Biochemist: Which surface does this antibody Fv cover on its target, a UPF0223 family protein from Lapidilactobacillus?

Target: MEHNYSYPLDPDWSTAEILLVMHLYNLVEVAYEHQVNVAEFRNVWHEYTYFYPAKMDQRRLDHEFNAVSGYSIYRVQQAVQKAAPNQKTITMK

Starting design: VH: EVQLVESGGGLVQPGGSLRLSCAASGFTALYYAFHWVRQAPGKGLEWVAYINTENGGTSYADSVKGRFTISADTSKNTAYLQMNSLRAEDTAVYYCARSFLSKRKGYDLNYWGQGTLVTVSS VL: DIQMTQSPSSLSASVGDRVTITCRASQSISDYLAWYQQKPGKAPKLLIYSASTLYSGVPSRFSGSRSGTDFTLTISSLQPEDFATYYCQQSKSLPLTFGQGTKVEIK

Structure prediction before any mutation:
Amino acid sequence: MEHNYSYPLDPDWSTAEILLVMHLYNLVEVAYEHQVNVAEFRNVWHEYTYFYPAKMDQRRLDHEFNAVSGYSIYRVQQAVQKAAPNQKTITMK
Amino acid sequence: EVQLVESGGGLVQPGGSLRLSCAASGFTALYYAFHWVRQAPGKGLEWVAYINTENGGTSYADSVKGRFTISADTSKNTAYLQMNSLRAEDTAVYYCARSFLSKRKGYDLNYWGQGTLVTVSS
Amino acid sequence: DIQMTQSPSSLSASVGDRVTITCRASQSISDYLAWYQQKPGKAPKLLIYSASTLYSGVPSRFSGSRSGTDFTLTISSLQPEDFATYYCQQSKSLPLTFGQGTKVEIK
Repeated sequence: MEHNYSYPLDPDWSTAEILLVMHLYNLVEVAYEHQVNVAEFRNVWHEYTYFYPAKMDQRRLDHEFNAVSGYSIYRVQQAVQKAAPNQKTITMK
Repeated sequence: EVQLVESGGGLVQPGGSLRLSCAASGFTALYYAFHWVRQAPGKGLEWVAYINTENGGTSYADSVKGRFTISADTSKNTAYLQMNSLRAEDTAVYYCARSFLSKRKGYDLNYWGQGTLVTVSS
Repeated sequence: DIQMTQSPSSLSASVGDRVTITCRASQSISDYLAWYQQKPGKAPKLLIYSASTLYSGVPSRFSGSRSGTDFTLTISSLQPEDFATYYCQQSKSLPLTFGQGTKVEIK
């Protein structure tokens, strides 16, 4: 499960903001490579959208992460939104 | 889930002291700022104190400078407010709240505890 | 220090009414303005941050706007659960300062 790419990070972010975004990236990787916990993803997504509320910024970050990883933040969020109430994990294809 | 839980409130005589605690869970305290905000009965919100847990920087409202000390113990994920030389006008519900440390984000208070009541009365 | 002047101090309204609350900063705070809702015996809850950005989980009937140093919270169609006290807060610099609050009561 080692990744040979660098996370796209903004040097103007605080340490807390960097850790939050790195946590989001890791959960997206886990969703594609294993299975991600729905509750954990929802909590991180809530903080991320509070930190980074503009849709254009979120779309840019999704594009940048997709360029290095091949994974889509947005598609994982959509899958989490569609999860059944008792569904504890999701896996992306 | 992010939670802030205050404790340590109670009844105290003028001139007395209390120490409030704010226990944080669901995030590491090290990379965030803690605030204390108080509300006297029937009154509005008054910001009291701030600590930057990353560098230890603090700030206080003029009404409490020299009497109150905010601190944090990151190993316990807890912030504290030491209140000395208490006065009747310090009677309030004391809330703990969290903000990001980023200049770009500012000091919005997105998580609050439920508060702890401090009553300063003879 | 940045002073926040909030008005009105109270208002009476009926369910379904459009409600506006205003807040003025004593100096430029850019978009660093938050709105909070507080019900009796409860902690404040963040509604709006960055002047106009709706916090996640807050109903879309709440909106915020800015014109210079003047800020407005609007509730487009007041609901029974919206009877509460509302506060603005400048989030730009320490010391943080709040408006005096606006109590929204049932008519």

Structural biologist: A largely helical patch, around target T15 to L19 and H46 to P53. Numbering runs sequentially along each chain, with no antibody scheme. Every structure and outcome here is computed, from an assessment of the predicted interface, rather than measured.

Biochemist: In the first trial, can I order light-chain Y49->G without worrying about losing binding?

Structural biologist: This framework tyrosine lies against target Y50 and P53 and hydrogen-bonds to the backbone of T49 and Y50. No, predicted binding drops, so the start remains our working design. The variant has no reliable pose, probably because glycine gives up both ring and hydroxyl.

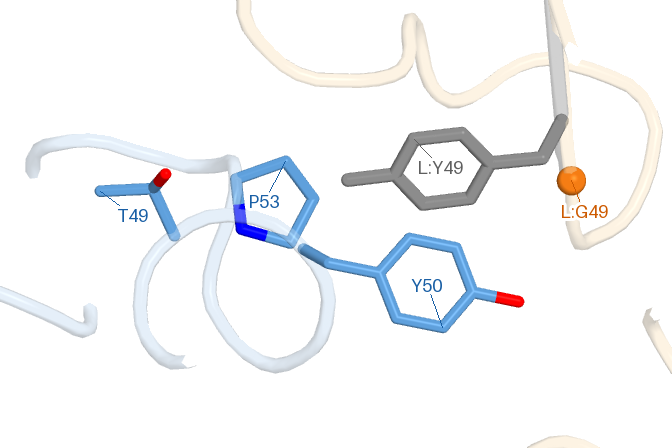
Light-chain Y49->G near target T49, Y50 and P53, with the old side chain gray, the new orange and target residues blue. Each close-up shows one of several predicted models, with close polar atoms joined by dashes; the description keeps to bonds found in a majority of the models.

Biochemist: Tighter or looser binding after heavy-chain Y32->F?

Structural biologist: Y32, in CDR-H1, rests on target A16. Tighter, by prediction, and the mutation joins the working design. F32 makes no steady contact, but heavy-chain L30 gains target L19, and heavy-chain F100 gains E17 and L20, while some other contacts disappear. Removing the hydroxyl may let the loops settle differently.

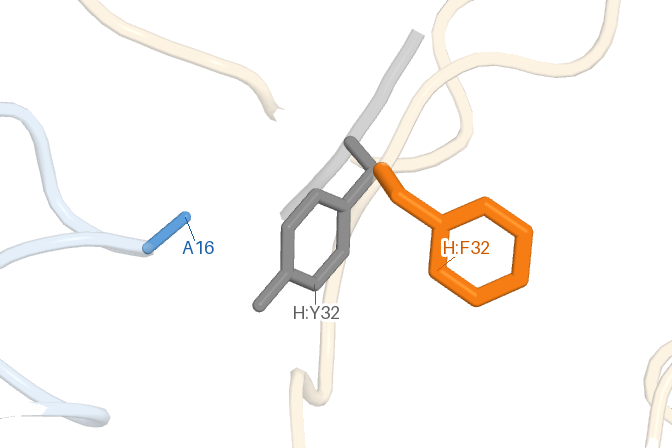
Heavy-chain Y32->F beside target A16.

Biochemist: Is binding lower or higher after heavy-chain N110->D?

Structural biologist: N110, in CDR-H3, sits against target Y50. Predicted binding is much lower, with no dependable pose. The shape hardly changes, so the likely cost is a negative charge beside that aromatic ring and near target E47.

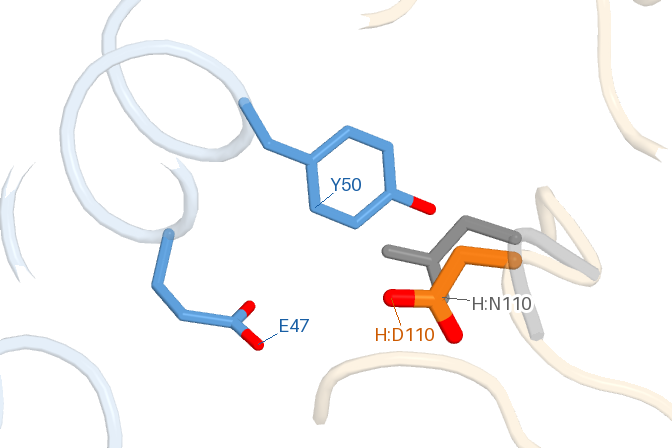
Heavy-chain N110->D with target E47 and Y50.

Biochemist: Might heavy-chain D108->S make this a weaker binder?

Structural biologist: D108, in CDR-H3, only grazes target Y50. Yes, it is predicted to be weaker, and its placement becomes uncertain. That faint contact doesn't explain the loss; perhaps the aspartate supports the loop's shape.

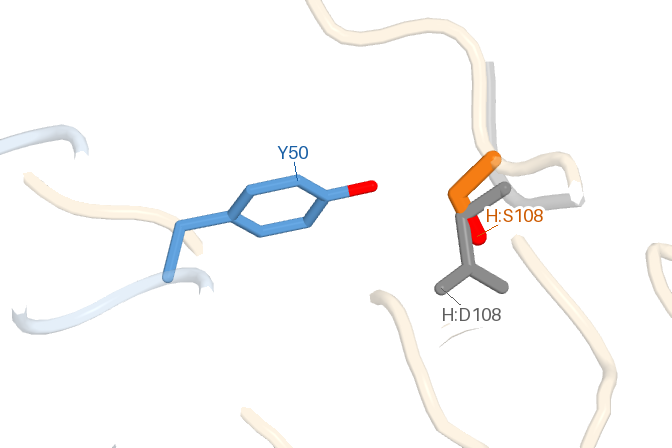
Heavy-chain D108->S near target Y50.

Biochemist: Tell me whether heavy-chain R104->H raises, lowers or preserves binding.

Structural biologist: In the working design, this CDR-H3 arginine leans on target Y52. The mutation preserves predicted binding and isn't carried forward. Histidine just brushes target D12 and E17, suggesting that arginine itself isn't essential.

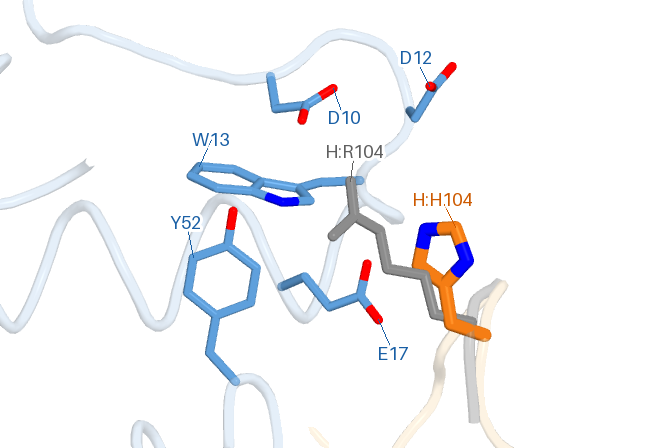
Heavy-chain R104->H with target D12, E17 and Y52.

Biochemist: Which describes heavy-chain Y31->E, stronger than the working design or weaker?

Structural biologist: Y31, in CDR-H1, contacts target T15. Far weaker in the prediction, with no convincing pose. Glutamate probably cannot replace the ring's packing, and it brings negative charge toward an already acidic surface.

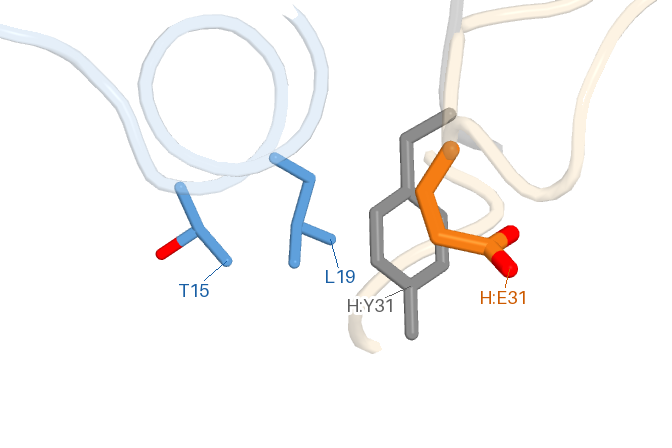
Heavy-chain Y31->E beside target T15 and L19.

Biochemist: Can I order heavy-chain T28->K and expect to keep binding?

Structural biologist: T28, in CDR-H1, touches target V44. No, computed binding falls sharply, and no trustworthy pose emerges. A long, charged side chain may fit poorly against this helix, even with target E47 nearby.

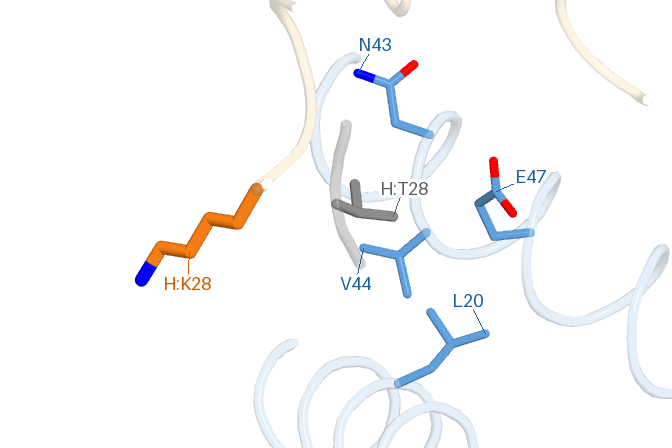
Heavy-chain T28->K, laid onto the earlier design's pose, with target L20, N43, V44 and E47.

Biochemist: Tighter or looser with heavy-chain S102->G?

Structural biologist: S102, in CDR-H3, hydrogen-bonds to target E17. Neither, really, as modelled, so serine stays. Glycine only skims target S14 and E17, but heavy-chain K103 picks up target D12, and heavy-chain D108 hydrogen-bonds to target Y50. Those gains may offset the lost bond.

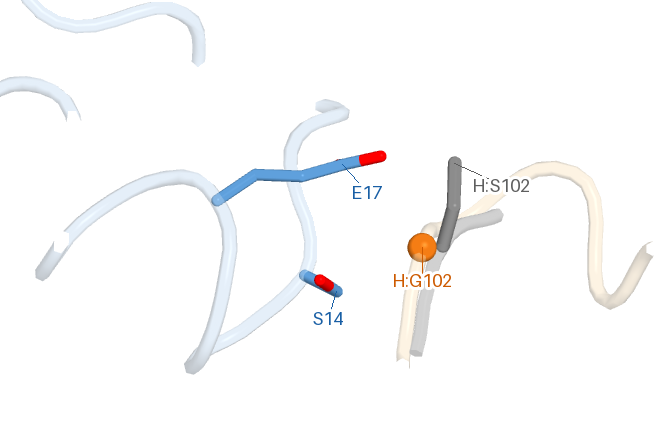
Heavy-chain S102->G near target S14 and E17.

Biochemist: Does binding end up lower or higher with heavy-chain R104->V?

Structural biologist: The arginine still lies against target Y52. Lower, the prediction says, with no well-defined pose. Since histidine is tolerated, the trouble may be valine's short, branched shape or its lack of polar groups.

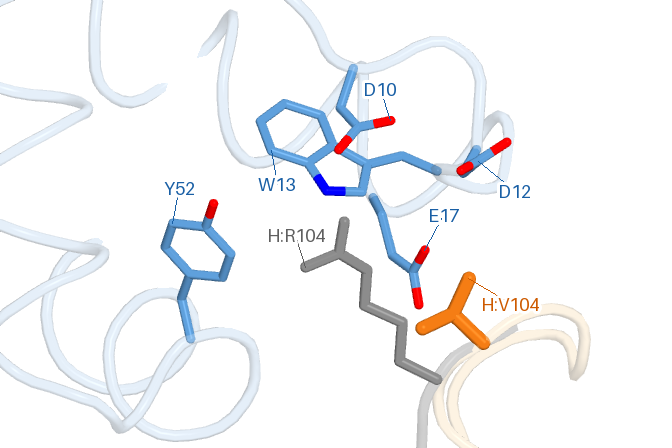
Heavy-chain R104->V with target D12, E17 and Y52.

Biochemist: I wonder whether heavy-chain L101->H weakens the binder.

Structural biologist: L101, in CDR-H3, hydrogen-bonds through its backbone to target S14. Yes, predicted binding is weaker, and the complex can't be placed reliably. Histidine has the same backbone, so the effect may be indirect, through loop conformation.

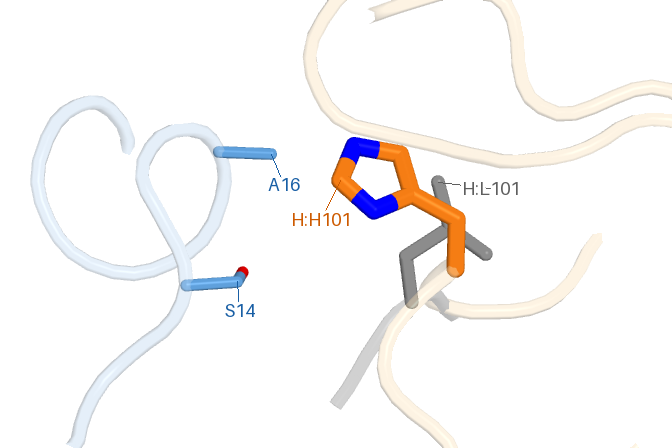
Heavy-chain L101->H beside target S14 and A16.

Biochemist: Does heavy-chain T28->V raise, lower or preserve binding?

Structural biologist: The threonine rests on target V44. The mutation raises predicted binding and enters the working design. Valine keeps V44 and adds target N43 and E47. Exchanging a hydroxyl for a methyl at nearly the same size probably improves packing against the helix.

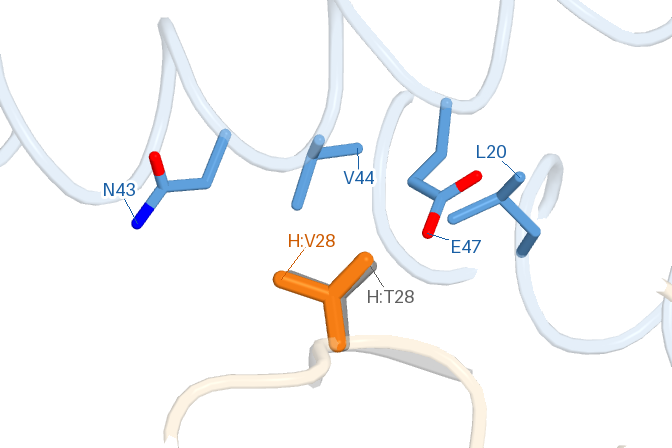
Heavy-chain T28->V with target L20, N43, V44 and E47.

Biochemist: With that valine in place, is heavy-chain N110->D a stronger binder or a weaker one?

Structural biologist: N110 still meets target Y50. A far weaker one, by prediction, again without a credible pose. The repeat supports the idea that negative charge is unwelcome here.

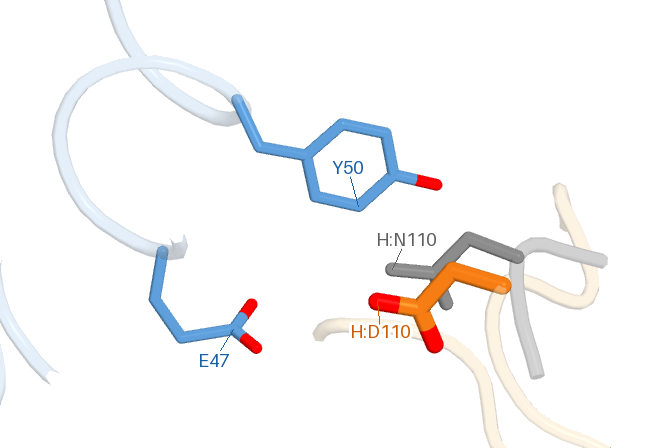
Heavy-chain N110->D near target E47 and Y50.

Biochemist: Could I order heavy-chain S102->R without risking binding?

Structural biologist: The serine holds its hydrogen bond to target E17. No, expect a large drop; the model finds no reliable pose. Arginine might seem a natural partner for glutamate, but with glycine tolerated, small size probably matters more here than complementary charge.

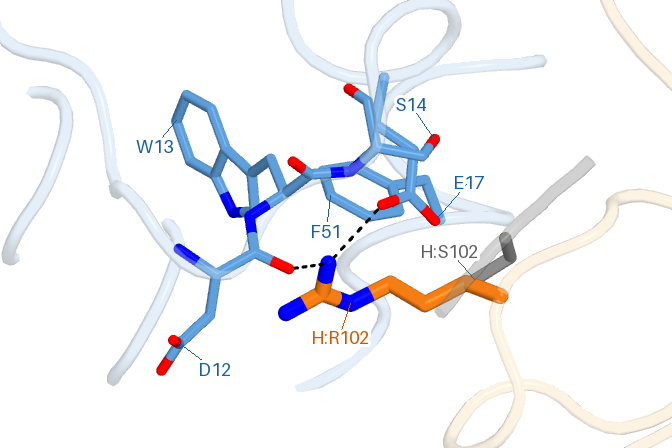
Heavy-chain S102->R among target D12, W13, S14, E17 and F51.

Biochemist: Is it tighter or looser after heavy-chain K105->L?

Structural biologist: K105, in CDR-H3, lies across target Y50 and F51. Tighter, as computed, and the working design takes it on. Leucine keeps both contacts, and heavy-chain R104 gains a hydrogen bond to the backbone of target F51. Those rings probably use lysine's hydrocarbon stem, and leucine offers similar surface without the charge.

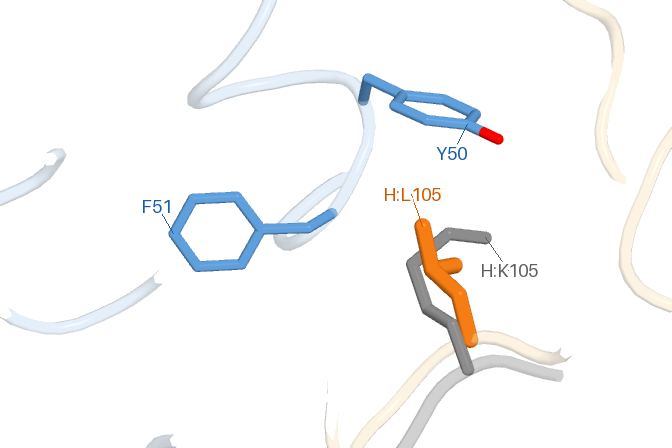
Heavy-chain K105->L beside target Y50 and F51.

Biochemist: Lower or higher binding after heavy-chain L101->Y?

Structural biologist: L101 still makes its backbone hydrogen bond to target S14. Predicted binding is much lower. Tyrosine scarcely reaches S14, and heavy-chain K103 loses its packing with target W13 and S14 and its backbone hydrogen bond to E17. Taken with the histidine result, this suggests that a ring here disturbs the loop.

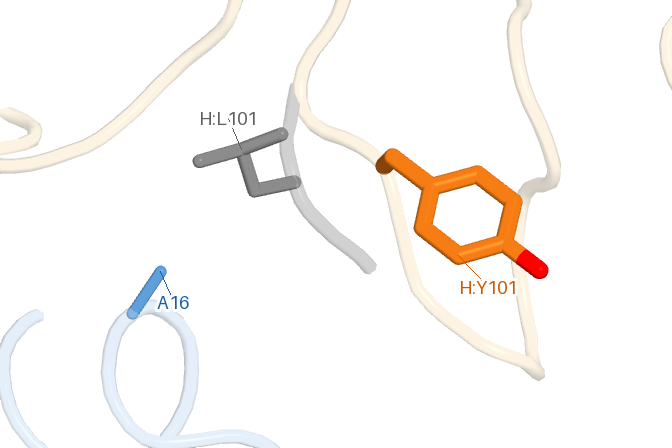
Heavy-chain L101->Y near target A16.

Biochemist: Which design comes out best overall?

Structural biologist: Heavy-chain Y32->F + T28->V + K105->L, which is predicted to bind far better than the start.

Final design: VH: EVQLVESGGGLVQPGGSLRLSCAASGFVALYFAFHWVRQAPGKGLEWVAYINTENGGTSYADSVKGRFTISADTSKNTAYLQMNSLRAEDTAVYYCARSFLSKRLGYDLNYWGQGTLVTVSS VL: DIQMTQSPSSLSASVGDRVTITCRASQSISDYLAWYQQKPGKAPKLLIYSASTLYSGVPSRFSGSRSGTDFTLTISSLQPEDFATYYCQQSKSLPLTFGQGTKVEIK

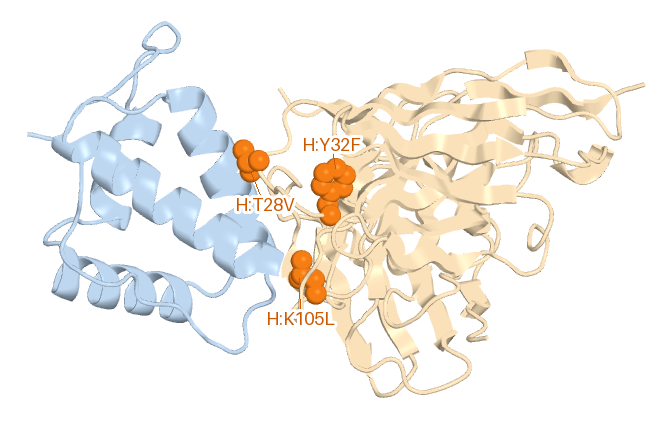
The whole final complex, with the target pale blue, the binder pale orange and the side chains that differ from the start as orange spheres.

Biochemist: So what does this target want from a binder?

Structural biologist: The predictions favor uncharged packing around target Y50 and F51: leucine at heavy-chain 105, asparagine at heavy-chain 110 and tyrosine at light-chain 49. In heavy-chain CDR-H1, they favor compact valine at 28 against target V44, tyrosine at 31 against target T15 and L19, and phenylalanine at 32, which seems to act indirectly.

In heavy-chain CDR-H3, they favor leucine at 101 by target S14, a small residue at 102 by target E17, aspartate at 108, and arginine at 104, where histidine is also tolerated. The modelled interface also includes heavy-chain F100 against target A16, E17 and F51, a salt bridge from heavy-chain R98 to target E47, and a hydrogen bond from light-chain Y55 to target H46, though no trial tests those residues.

The predictions argue against stripping light-chain Y49 to glycine and, on the heavy chain, against acids at 31 or 110, long basic residues at 28 or 102, rings at 101, valine at 104 and serine at 108.